Mutations of an antibody Fv modelled against a Rhodospirillales plasmid stabilization protein

The site on this plasmid stabilization protein from Rhodospirillales posed a problem of mixed chemistry. Its helices and loops set aspartates, glutamates and arginines among tyrosines and a leucine. Charged groups are costly to take out of water unless they find polar partners, whereas rings and aliphatic side chains generally benefit from being covered. The structures and binding effects described here all came from computation, and none was measured.

Target sequence: MIAFTPEARQQVSDLRQYYEERDRPAAIRGLSDALEAAWKRIVANPAAGLAAPRPYPALASRGRAWIKSGRYWIAYSTTDTPVIVGVFYDAADIPNRV

Starting antibody Fv (VH and VL): VH: QVQLQQSGPELVRPGASVKISCKASGYTFTIHEMNWVKQRPGQGLEWIGWIDPADGETKYNEKFKGKATLTVDKSSSTAFMQLSSLTSEDSAVYFCATAVLGKGLYWGQGTTVTVSS VL: DIVMTQAAFSNPVTLGTSASISCRSSKSLLHKSGNNQLYWYLQRPGQSPQLLIYRASNRDSGVPDRFSGSGSGTDFALRISRVEAEDVGVYYCGQALGQTYTFGTGTKLELK

A model of the two together, with the target as the first chain:
């Protein structure tokens, strides 16, 4: 089971709704696949994530790491048990949401 | 900042082809479809189609099938539109536009194509 | 195809007063999600279109609060309170239901 903060769960819901409104079922499937693939990598090696999302090195923060999975940037907590804290389909929006 | 920088103006002859470019920066190029829109002088906006940079899937307005061909180069974060068999009706400003941020369209500066004999 | 209808001109307005621009679609733009797939753009003279309103009523980041969108289904309006000189241009409504885009013919906002 993938662990999400409430904020990250809302971001996934918003992305799914966006793709539904555009009649993009392949993108919905791609989101699900990206989240599952990211979660497996996070659980297997929480320390392997990037300190910051590209192209924003200034967003590096203690206890948070990033991976790119499919077309998504995924932020997760590294302080204790890993949990996904953000899901972003657009890197340009990351500075406004972290 | 999302930025879409289009290639410069084109002056071309009837029957020729033209390829215009749209270079994306400030976001991940493969994240959302790139749209193309036509605007004739003093006229409204007419959607041509989109291409998904991740896999090359396209959707065209039927009016532009056979006229416009959309492609991308992921390595340079650049989308292209080729217009073929040009006539005076193809003289227009052409915009690229993308729906990054999960909202409506954000537009390039436009490329003027002038078809004259 | 979904047809989007706009009047070519708004009623002329005095600076500091309000304006309203109407848009009608030939088909309901209300998605089963509860959101209307209707967008408003401003094209100022010599510029590219700029997104103002998404999903009928939400202002894009950086758009002044004097712009507001309303309506649902087939009938929509953009209201501009306290019109300023930089608001002059052509306003387009656009639909994004499904995988296509269709734009209205544009409404020119005039001052006087």
């Amino acid at each position: 089971m993938i662990a999400f903060t409430p904020e990250a769960r809302q971001q996934v819901s918003d992305l799914r709704q966006y793709y539904e409104e555009r009649d993009r079922p392949a993108a919905i499937r791609g989101l699900s696949d990206a989240l599952e693939a990211a979660w497996k990598r996070i659980v297997a090696n929480p320390a392997a994530g990037l300190a910051a999302p590209r192209p924003y090195p200034a967003l590096a923060s203690r206890g948070r790491a990033w991976i790119k999975s499919g077309r998504y940037w995924i932020a997760y907590s590294t302080t204790d048990t890993p949990v996904i804290v953000g899901v972003f389909y657009d890197a340009a929006d990351i500075p406004n949401r972290v | 900042q999302v930025q879409l920088q289009q290639s410069g103006p084109e002056l071309v002859r009837p029957g020729a082809s033209v390829k215009i470019s749209c270079k994306a920066s400030g976001y991940t190029f493969t994240i959302h479809e790139m749209n193309w829109v036509k605007q004739r002088p003093g006229q409204g906006l007419e959607w041509i189609g989109w291409i998904d940079p991740a896999d090359g899937e396209t959707k065209y307005n039927e009016k532009f099938k056979g006229k416009a061909t959309l492609t991308v180069d992921k390595s340079s974060s650049t989308a292209f539109m080729q217009l073929s068999s040009l006539t005076s009706e193809d003289s227009a400003v052409y915009f690229c536009a993308t729906a990054v941020l999960g909202k409506g369209l954000y537009w390039g500066q436009g490329t003027t194509v002038t078809v004259s004999s | 195809d979904i047809v989007m209808t706009q009047a070519a001109f708004s009623n002329p307005v005095t600076l500091g007063t309000s304006a309203s621009i109407s848009c009608r679609s030939s088909k309901s733009l209300l998605h089963k999600s509860g959101n209307n797939q209707l967008y408003w753009y401003l094209q100022r003279p010599g510029q590219s279109p700029q997104l103002l309103i998404y999903r009928a009523s939400n202002r894009d980041s950086g758009v002044p609060d004097r712009f507001s969108g309303s309506g649902s289904g087939t009938d929509f309006a953009l209201r501009i309170s306290r019109v300023e000189a930089e608001d002059v241009g052509v306003y387009y409504c656009g639909q994004a239901l499904g995988q296509t885009y269709t734009f209205g013919t544009g409404t020119k906002l005039e001052l006087k």

The prefixes H: and L: mark the antibody's heavy and light chains, and residues cited without a chain belong to the target. Numbering runs sequentially along each chain. Each round mutated the template, meaning the best design up to that point, and was compared with it.

Round 1. The outcome of mutating H: alanine 54 to phenylalanine was a predicted gain in binding. The starting antibody could not be placed on the target with confidence, so there were no earlier contacts to compare. In the variant, H:Phe54 in CDR-H2 lay against Gly70 and Arg71. An aromatic ring can cover both exposed glycine backbone and the long side chain of arginine, which may have helped settle the pose. This variant became the template.

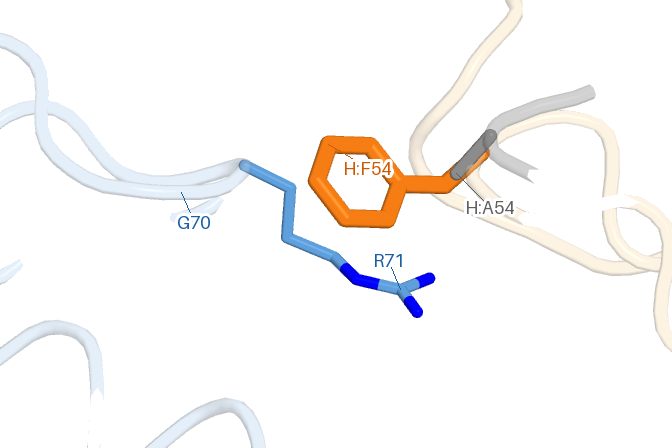
H: alanine 54 to phenylalanine beside Gly70 and Arg71, with the old side chain in gray, the new one in orange and target residues in blue. Throughout, dashed lines are the polar contacts of just the one model drawn; the text follows the consensus of the predictions, so the two can differ.

Round 2. The combination of L: histidine 31 to valine and L: serine 33 to tyrosine was computed to be strongly negative for binding. In the template's CDR-L1, L:His31 rested on Glu20 and Glu21, while L:Ser33 contacted Gln17 and hydrogen-bonded to Glu21. The variant had no reliable pose. Valine offers no polar group to these carboxylates and tyrosine needs far more room than serine, but this round could not separate the mutations. Neither was kept.

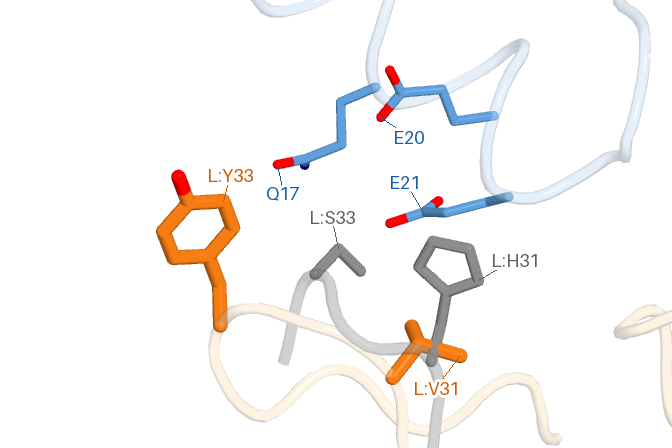
L: histidine 31 to valine and L: serine 33 to tyrosine, overlaid on the earlier pose near Gln17, Glu20 and Glu21.

Round 3. With L: serine 33 to tyrosine alone, predicted binding showed no real change from the template. The tyrosine kept contact with Gln17 and hydrogen-bonded to Glu20 in place of Glu21, while L:Arg55 lost its salt bridge to Glu21. Since the larger residue could be accommodated, the loss in round 2 probably arose from replacing L:His31, either alone or in that combination. The template was retained.

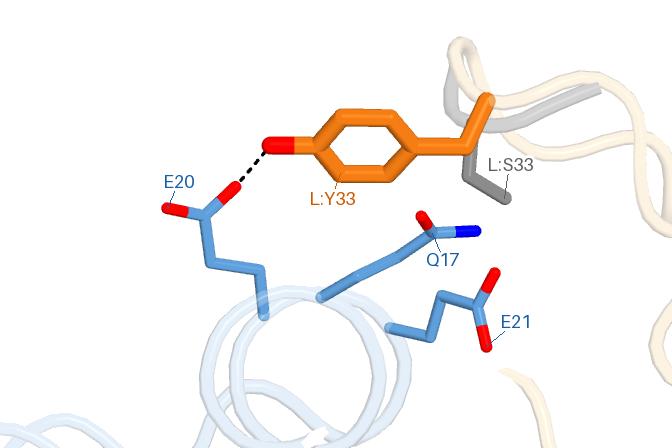
L: serine 33 to tyrosine with Gln17, Glu20 and Glu21.

Round 4. Modelling H: isoleucine 31 to threonine together with L: serine 33 to asparagine returned essentially unaltered binding. H:Ile31 in CDR-H1 had leaned on Tyr89 and Asp90. Threonine kept only the Tyr89 contact, adding a hydrogen bond through backbone. L:Asn33 preserved the hydrogen bond to Glu21 without serine's close fit against Gln17 and Glu21. These small exchanges may have balanced, and the pair was not carried forward.

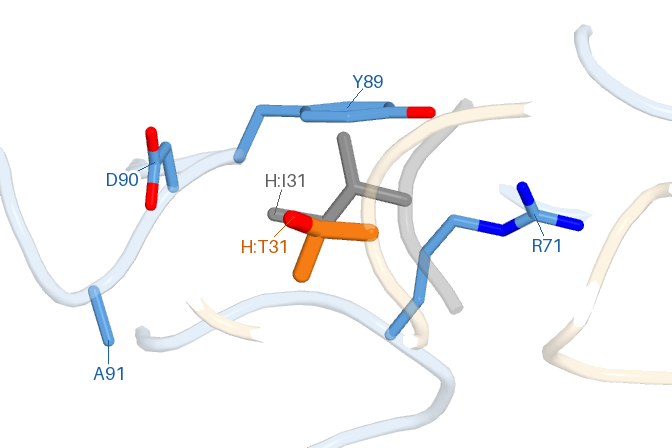
H: isoleucine 31 to threonine near Arg71, Tyr89, Asp90 and Ala91.

Round 5. The mutation of L: serine 33 to threonine was neutral with respect to predicted affinity. Threonine retains a hydroxyl, and it reproduced serine's packing on Gln17 and Glu21 and its hydrogen bond to Glu21. Elsewhere, H:Ile31 exchanged contact with Asp90 for contact with Arg71. The added methyl group apparently contributed little, and serine stayed.

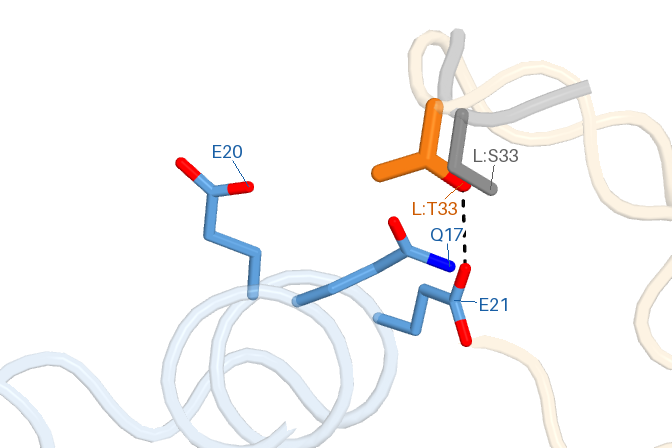
L: serine 33 to threonine with Gln17, Glu20 and Glu21.

Round 6. Changing H: aspartate 52 to asparagine led to a large predicted loss of binding. The CDR-H2 aspartate had formed salt bridges with Arg24 and Arg71, and the variant could no longer be positioned with confidence. Asparagine has nearly the same shape but no charge, which suggested that these arginines needed a carboxylate between them. The mutation was discarded.

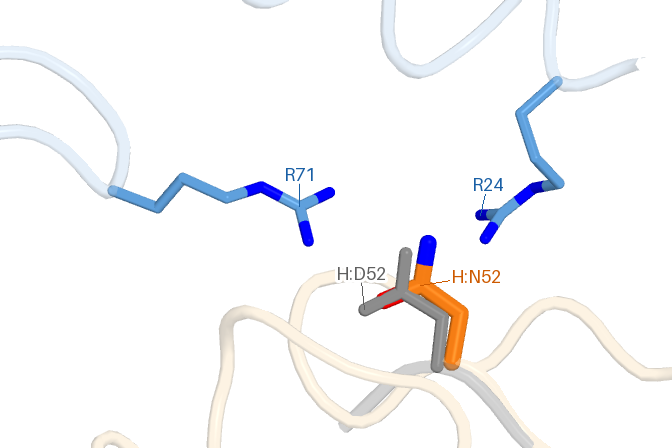
H: aspartate 52 to asparagine, overlaid on the earlier pose with Arg24 and Arg71.

Round 7. Against the template, H: phenylalanine 29 to tyrosine was computed to be positive for binding. Neither residue at this CDR-H1 position made a persistent contact with the target. Elsewhere, H:Leu101 in CDR-H3 came to rest on Asp14, and H:Ile31 lost contact with Asp90. The added hydroxyl may have acted through loop conformation, but the contacts did not establish a cause. This variant became the template.

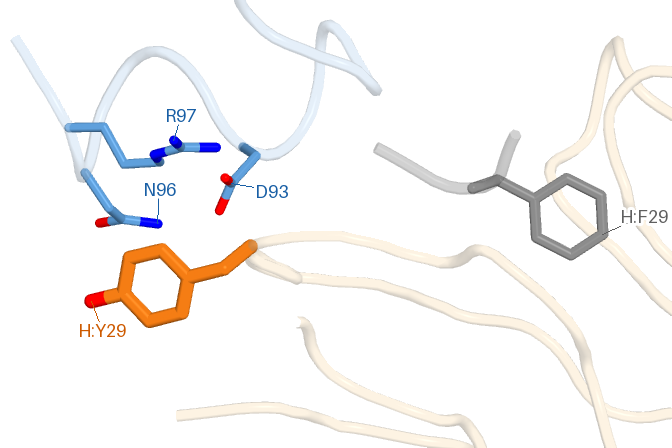
H: phenylalanine 29 to tyrosine near Asp93, Asn96 and Arg97, with the old binder overlaid on the new pose.

Round 8. For L: threonine 100 to aspartate, the prediction was no change from the template. Both side chains at this CDR-L3 position only grazed Arg22. The new carboxylate formed no salt bridge, so an opposite charge in the general vicinity of an arginine seemed insufficient. Threonine was retained.

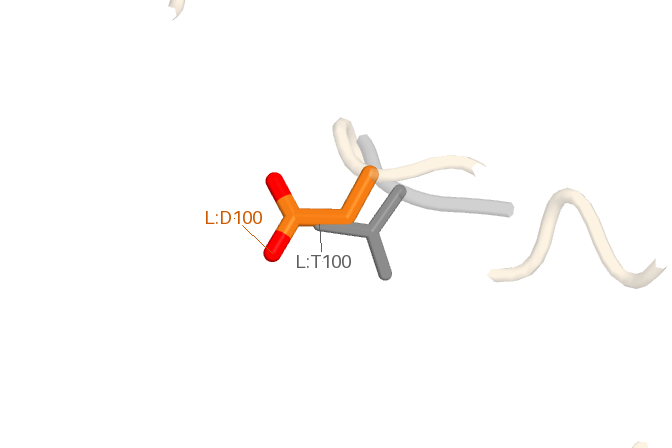
L: threonine 100 to aspartate, with no target residue close enough to be drawn.

Round 9. The model gave impaired binding for L: asparagine 35 to isoleucine. The CDR-L1 asparagine had hydrogen-bonded to Glu21, whereas isoleucine merely brushed Gln17 and Glu21, and L:Ser33 also lost its packing on Glu21. The likely cost was depriving a carboxylate of a donor while supplying little nonpolar contact in return. The mutation was dropped.

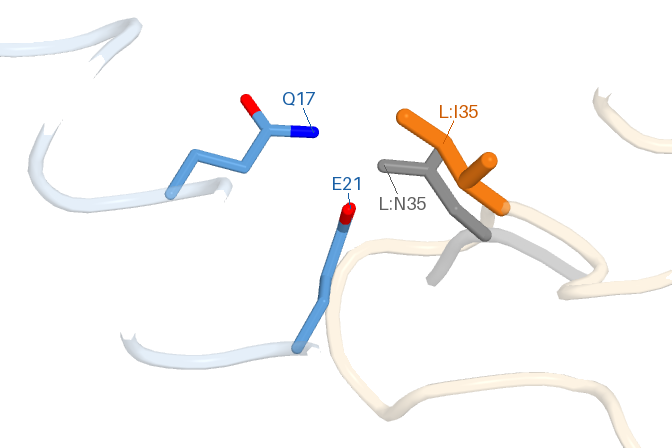
L: asparagine 35 to isoleucine with Gln17 and Glu21.

Round 10. Replacement of H: glycine 26 to asparagine left expected affinity about the same. Glycine lay at the fringe of the interface near Ala92, and asparagine made only glancing contact with Ala92 and Tyr56. H:Leu101 gained a hydrogen bond to Tyr89 through backbone, without evident benefit. This CDR-H1 position seemed too peripheral to matter much, and the template stood.

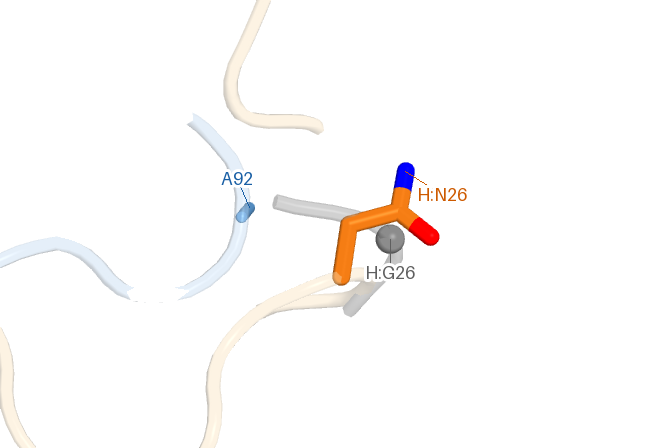
H: glycine 26 to asparagine near Ala92, with the old binder overlaid on the new pose.

Round 11. The result of H: aspartate 52 to glycine was a predicted loss of binding. The salt bridges to Arg24 and Arg71 disappeared, glycine made no lasting contact, and H:Phe54 moved from Gly70 to Tyr89. As in round 6, removing the charge was the probable cause. The contacts did not explain why the penalty was milder than with asparagine, although the templates differed. Aspartate was kept.

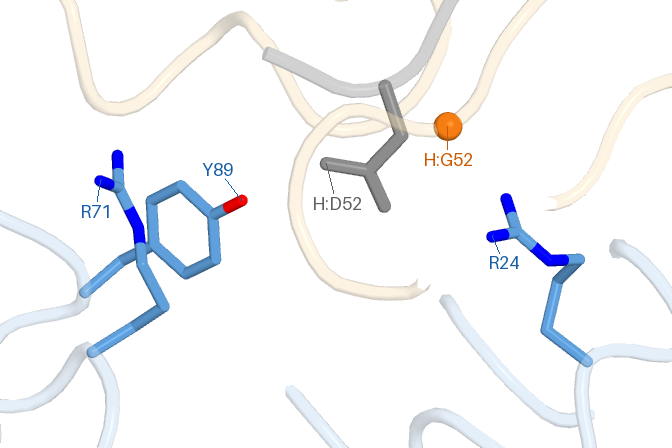
H: aspartate 52 to glycine with Arg24, Arg71 and Tyr89.

Round 12. Together, H: histidine 32 to methionine and H: glutamate 33 to aspartate were computed to be strongly positive for binding. H:His32 had contacted Tyr18 and Tyr89, and methionine extended this to Leu15 and Tyr19, as might be expected of a flexible, nonpolar chain in a hydrophobic patch. H:Asp33 kept glutamate's hydrogen bond to Tyr18 and salt bridge to Arg24. Further along CDR-H1, H:Thr30 gained hydrogen bonds to Asp93 and Arg97, and H:Tyr27 gained one to Asn96 through backbone. The light chain gave up the L:Arg55 salt bridge to Glu21 and the contacts of L:Gly98 and L:Tyr101 with Arg22. The round did not isolate either mutation, and both entered the template.

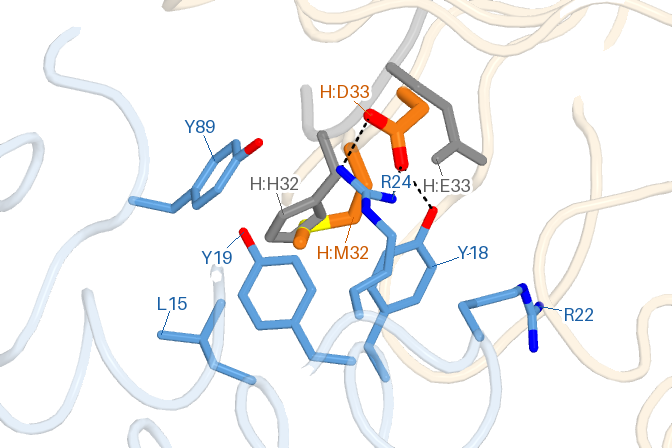
H: histidine 32 to methionine and H: glutamate 33 to aspartate among Leu15, Tyr18, Tyr19, Arg22, Arg24 and Tyr89.

Round 13. Pairing L: serine 33 to asparagine with L: glutamine 37 to leucine brought no predicted change from the template. L:Asn33 again kept the hydrogen bond to Glu21 while losing serine's packing. L:Leu37 still lay against Glu21 but could not make glutamine's hydrogen bonds to Glu21 and Arg22. L:Gly98 and L:Tyr101 regained their contacts with Arg22, possibly in compensation. Neither mutation was adopted.

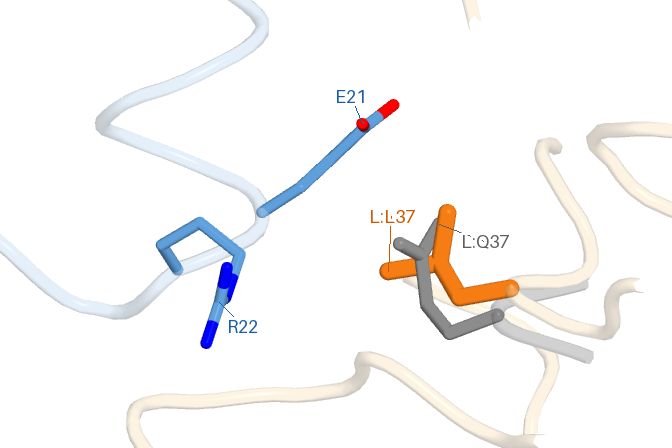
L: glutamine 37 to leucine with Glu21 and Arg22.

Round 14. Modelled binding was largely unaltered by H: aspartate 33 to glutamate combined with L: alanine 96 to glutamine. The restored glutamate maintained the bonds to Tyr18 and Arg24 and also packed against Tyr18. In CDR-L3, L:Gln96 hydrogen-bonded to Arg22, as alanine had done through backbone. Contacts lapsed between H:Met32 and Leu15, L:Gln37 and Arg22, and L:Gln99 and Asp23. Either acid thus appeared to serve, pointing to methionine as the likelier source of the gain in round 12, although the accompanying mutation left this uncertain. The template was unchanged.

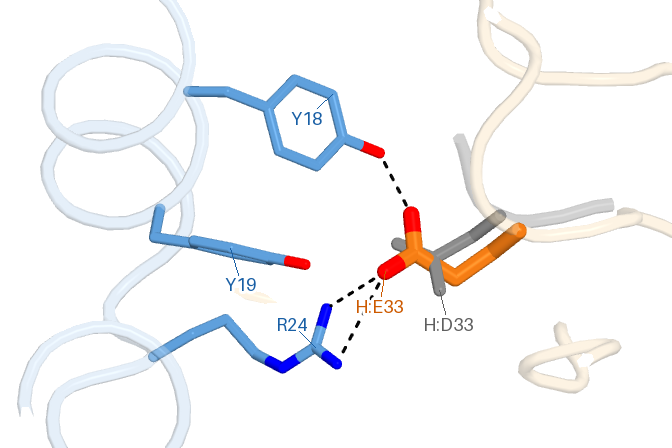
H: aspartate 33 to glutamate with Tyr18, Tyr19 and Arg24.

Round 15. The mutation of H: aspartate 33 to alanine reduced predicted affinity. Alanine scarcely reached Tyr18 and could supply neither the hydrogen bond to it nor the salt bridge to Arg24. A regained backbone hydrogen bond between L:Gly98 and Arg22 did not make up the difference. Taken with round 14, this suggested that the carboxylate mattered more than the length of its linker. Aspartate remained.

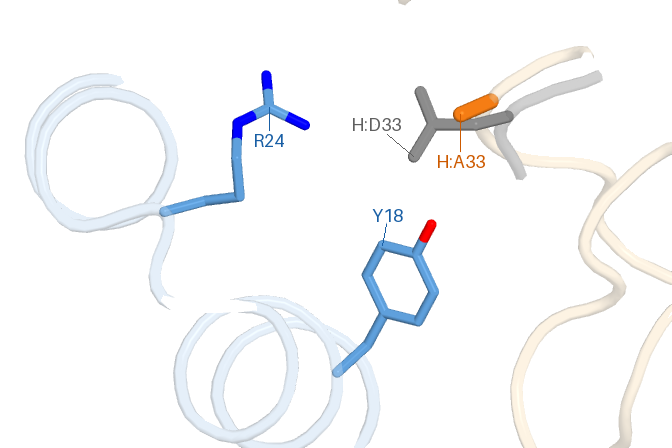
H: aspartate 33 to alanine with Tyr18 and Arg24.

Round 16. The outcome of L: arginine 55 to leucine was no appreciable change in predicted binding. This CDR-L2 arginine had only skimmed Glu21 since round 12, and leucine made no stable contact. H:Tyr27 gained a hydrogen bond to Asp90, while L:Gln37 lost its bond to Arg22. With the salt bridge already gone, there was presumably little to lose. The mutation was not kept.

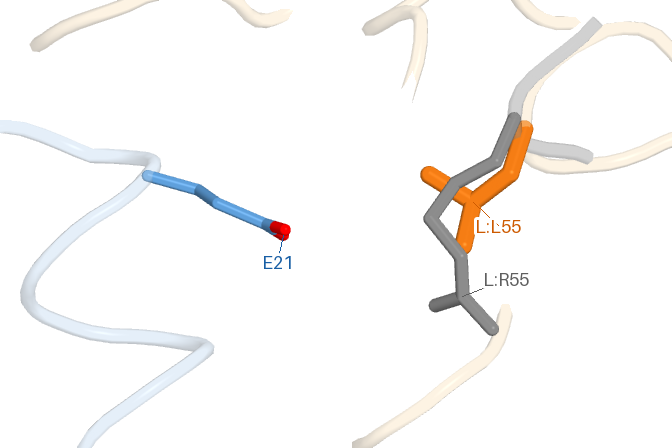
L: arginine 55 to leucine near Glu21.

Round 17. Compared with the template, H: leucine 101 to isoleucine was computed to be flat for binding. Both isomers covered Asp14, Leu15 and Tyr18, and H:Tyr27 picked up a contact with Asp93. This surface appeared to accept aliphatic bulk with either branching pattern. Leucine was retained.

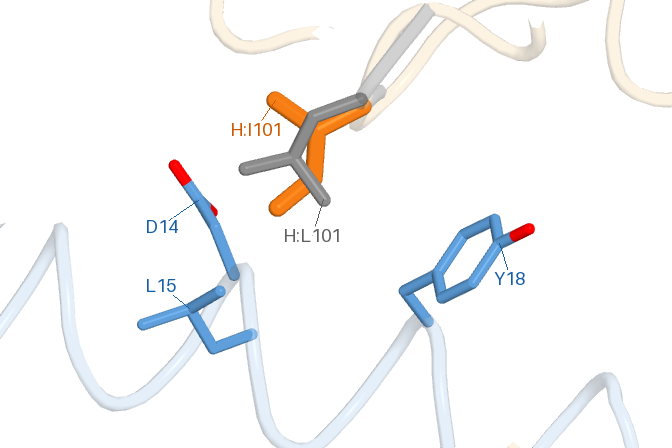
H: leucine 101 to isoleucine with Asp14, Leu15 and Tyr18.

Round 18. For H: isoleucine 31 to valine, predicted binding matched that of the template. In this pose, either side chain made only marginal contact with Tyr89, so removing a carbon probably uncovered little of the target. The template was retained.

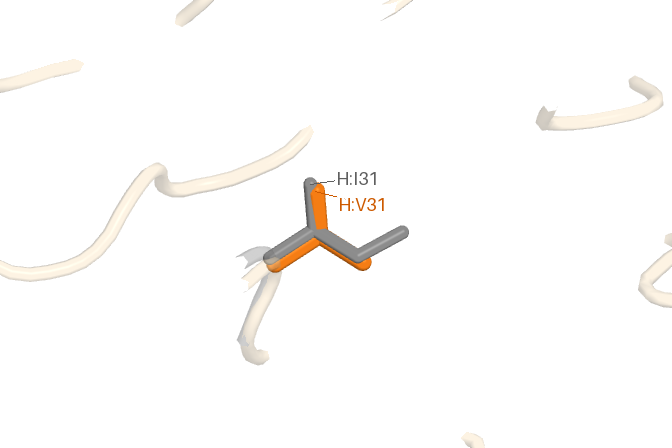
H: isoleucine 31 to valine, with no target residue close enough to be drawn.

The best design overall was that of round 12, which had a confidently modelled interface and was predicted to bind far better than the start. It carried H:Tyr29, H:Met32, H:Asp33 and H:Phe54, with the light chain unchanged.

Final antibody Fv: VH: QVQLQQSGPELVRPGASVKISCKASGYTYTIMDMNWVKQRPGQGLEWIGWIDPFDGETKYNEKFKGKATLTVDKSSSTAFMQLSSLTSEDSAVYFCATAVLGKGLYWGQGTTVTVSS VL: DIVMTQAAFSNPVTLGTSASISCRSSKSLLHKSGNNQLYWYLQRPGQSPQLLIYRASNRDSGVPDRFSGSGSGTDFALRISRVEAEDVGVYYCGQALGQTYTFGTGTKLELK

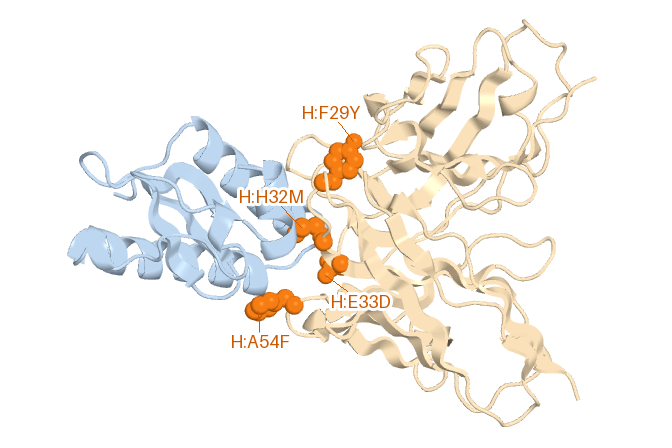
The final complex, with the target in pale blue, the binder in pale orange and side chains that differ from the start as orange spheres.

The predictions favored a binder that met each part of this site with matching chemistry. The arginines called for carboxylates: aspartate at H:52 for Arg24 and Arg71, and aspartate or glutamate at H:33 for Arg24 and the Tyr18 hydroxyl. H:Glu57 and H:Trp50 also engaged Arg24, although neither was varied. The patch of Leu15, Tyr18, Tyr19 and Tyr89 suited nonpolar side chains, with methionine at H:32 and leucine or isoleucine at H:101. Phenylalanine was favored at H:54 against Arg71, and tyrosine at H:29 for reasons that remained unclear. H:Tyr27 and H:Thr30 held the helical stretch from Ala92 to Arg97.

On the light chain, the models favored polar partners for Glu20 and Glu21, particularly L:Asn35 and probably L:His31, while L:33 accepted hydrogen-bond donors of several sizes. The tested changes at H:26, H:31, L:55 and L:100 made little difference. The changes to avoid, according to these predictions, were removal of the negative charge at H:33 or H:52 and aliphatic replacement of L:Asn35 or, less certainly, L:His31.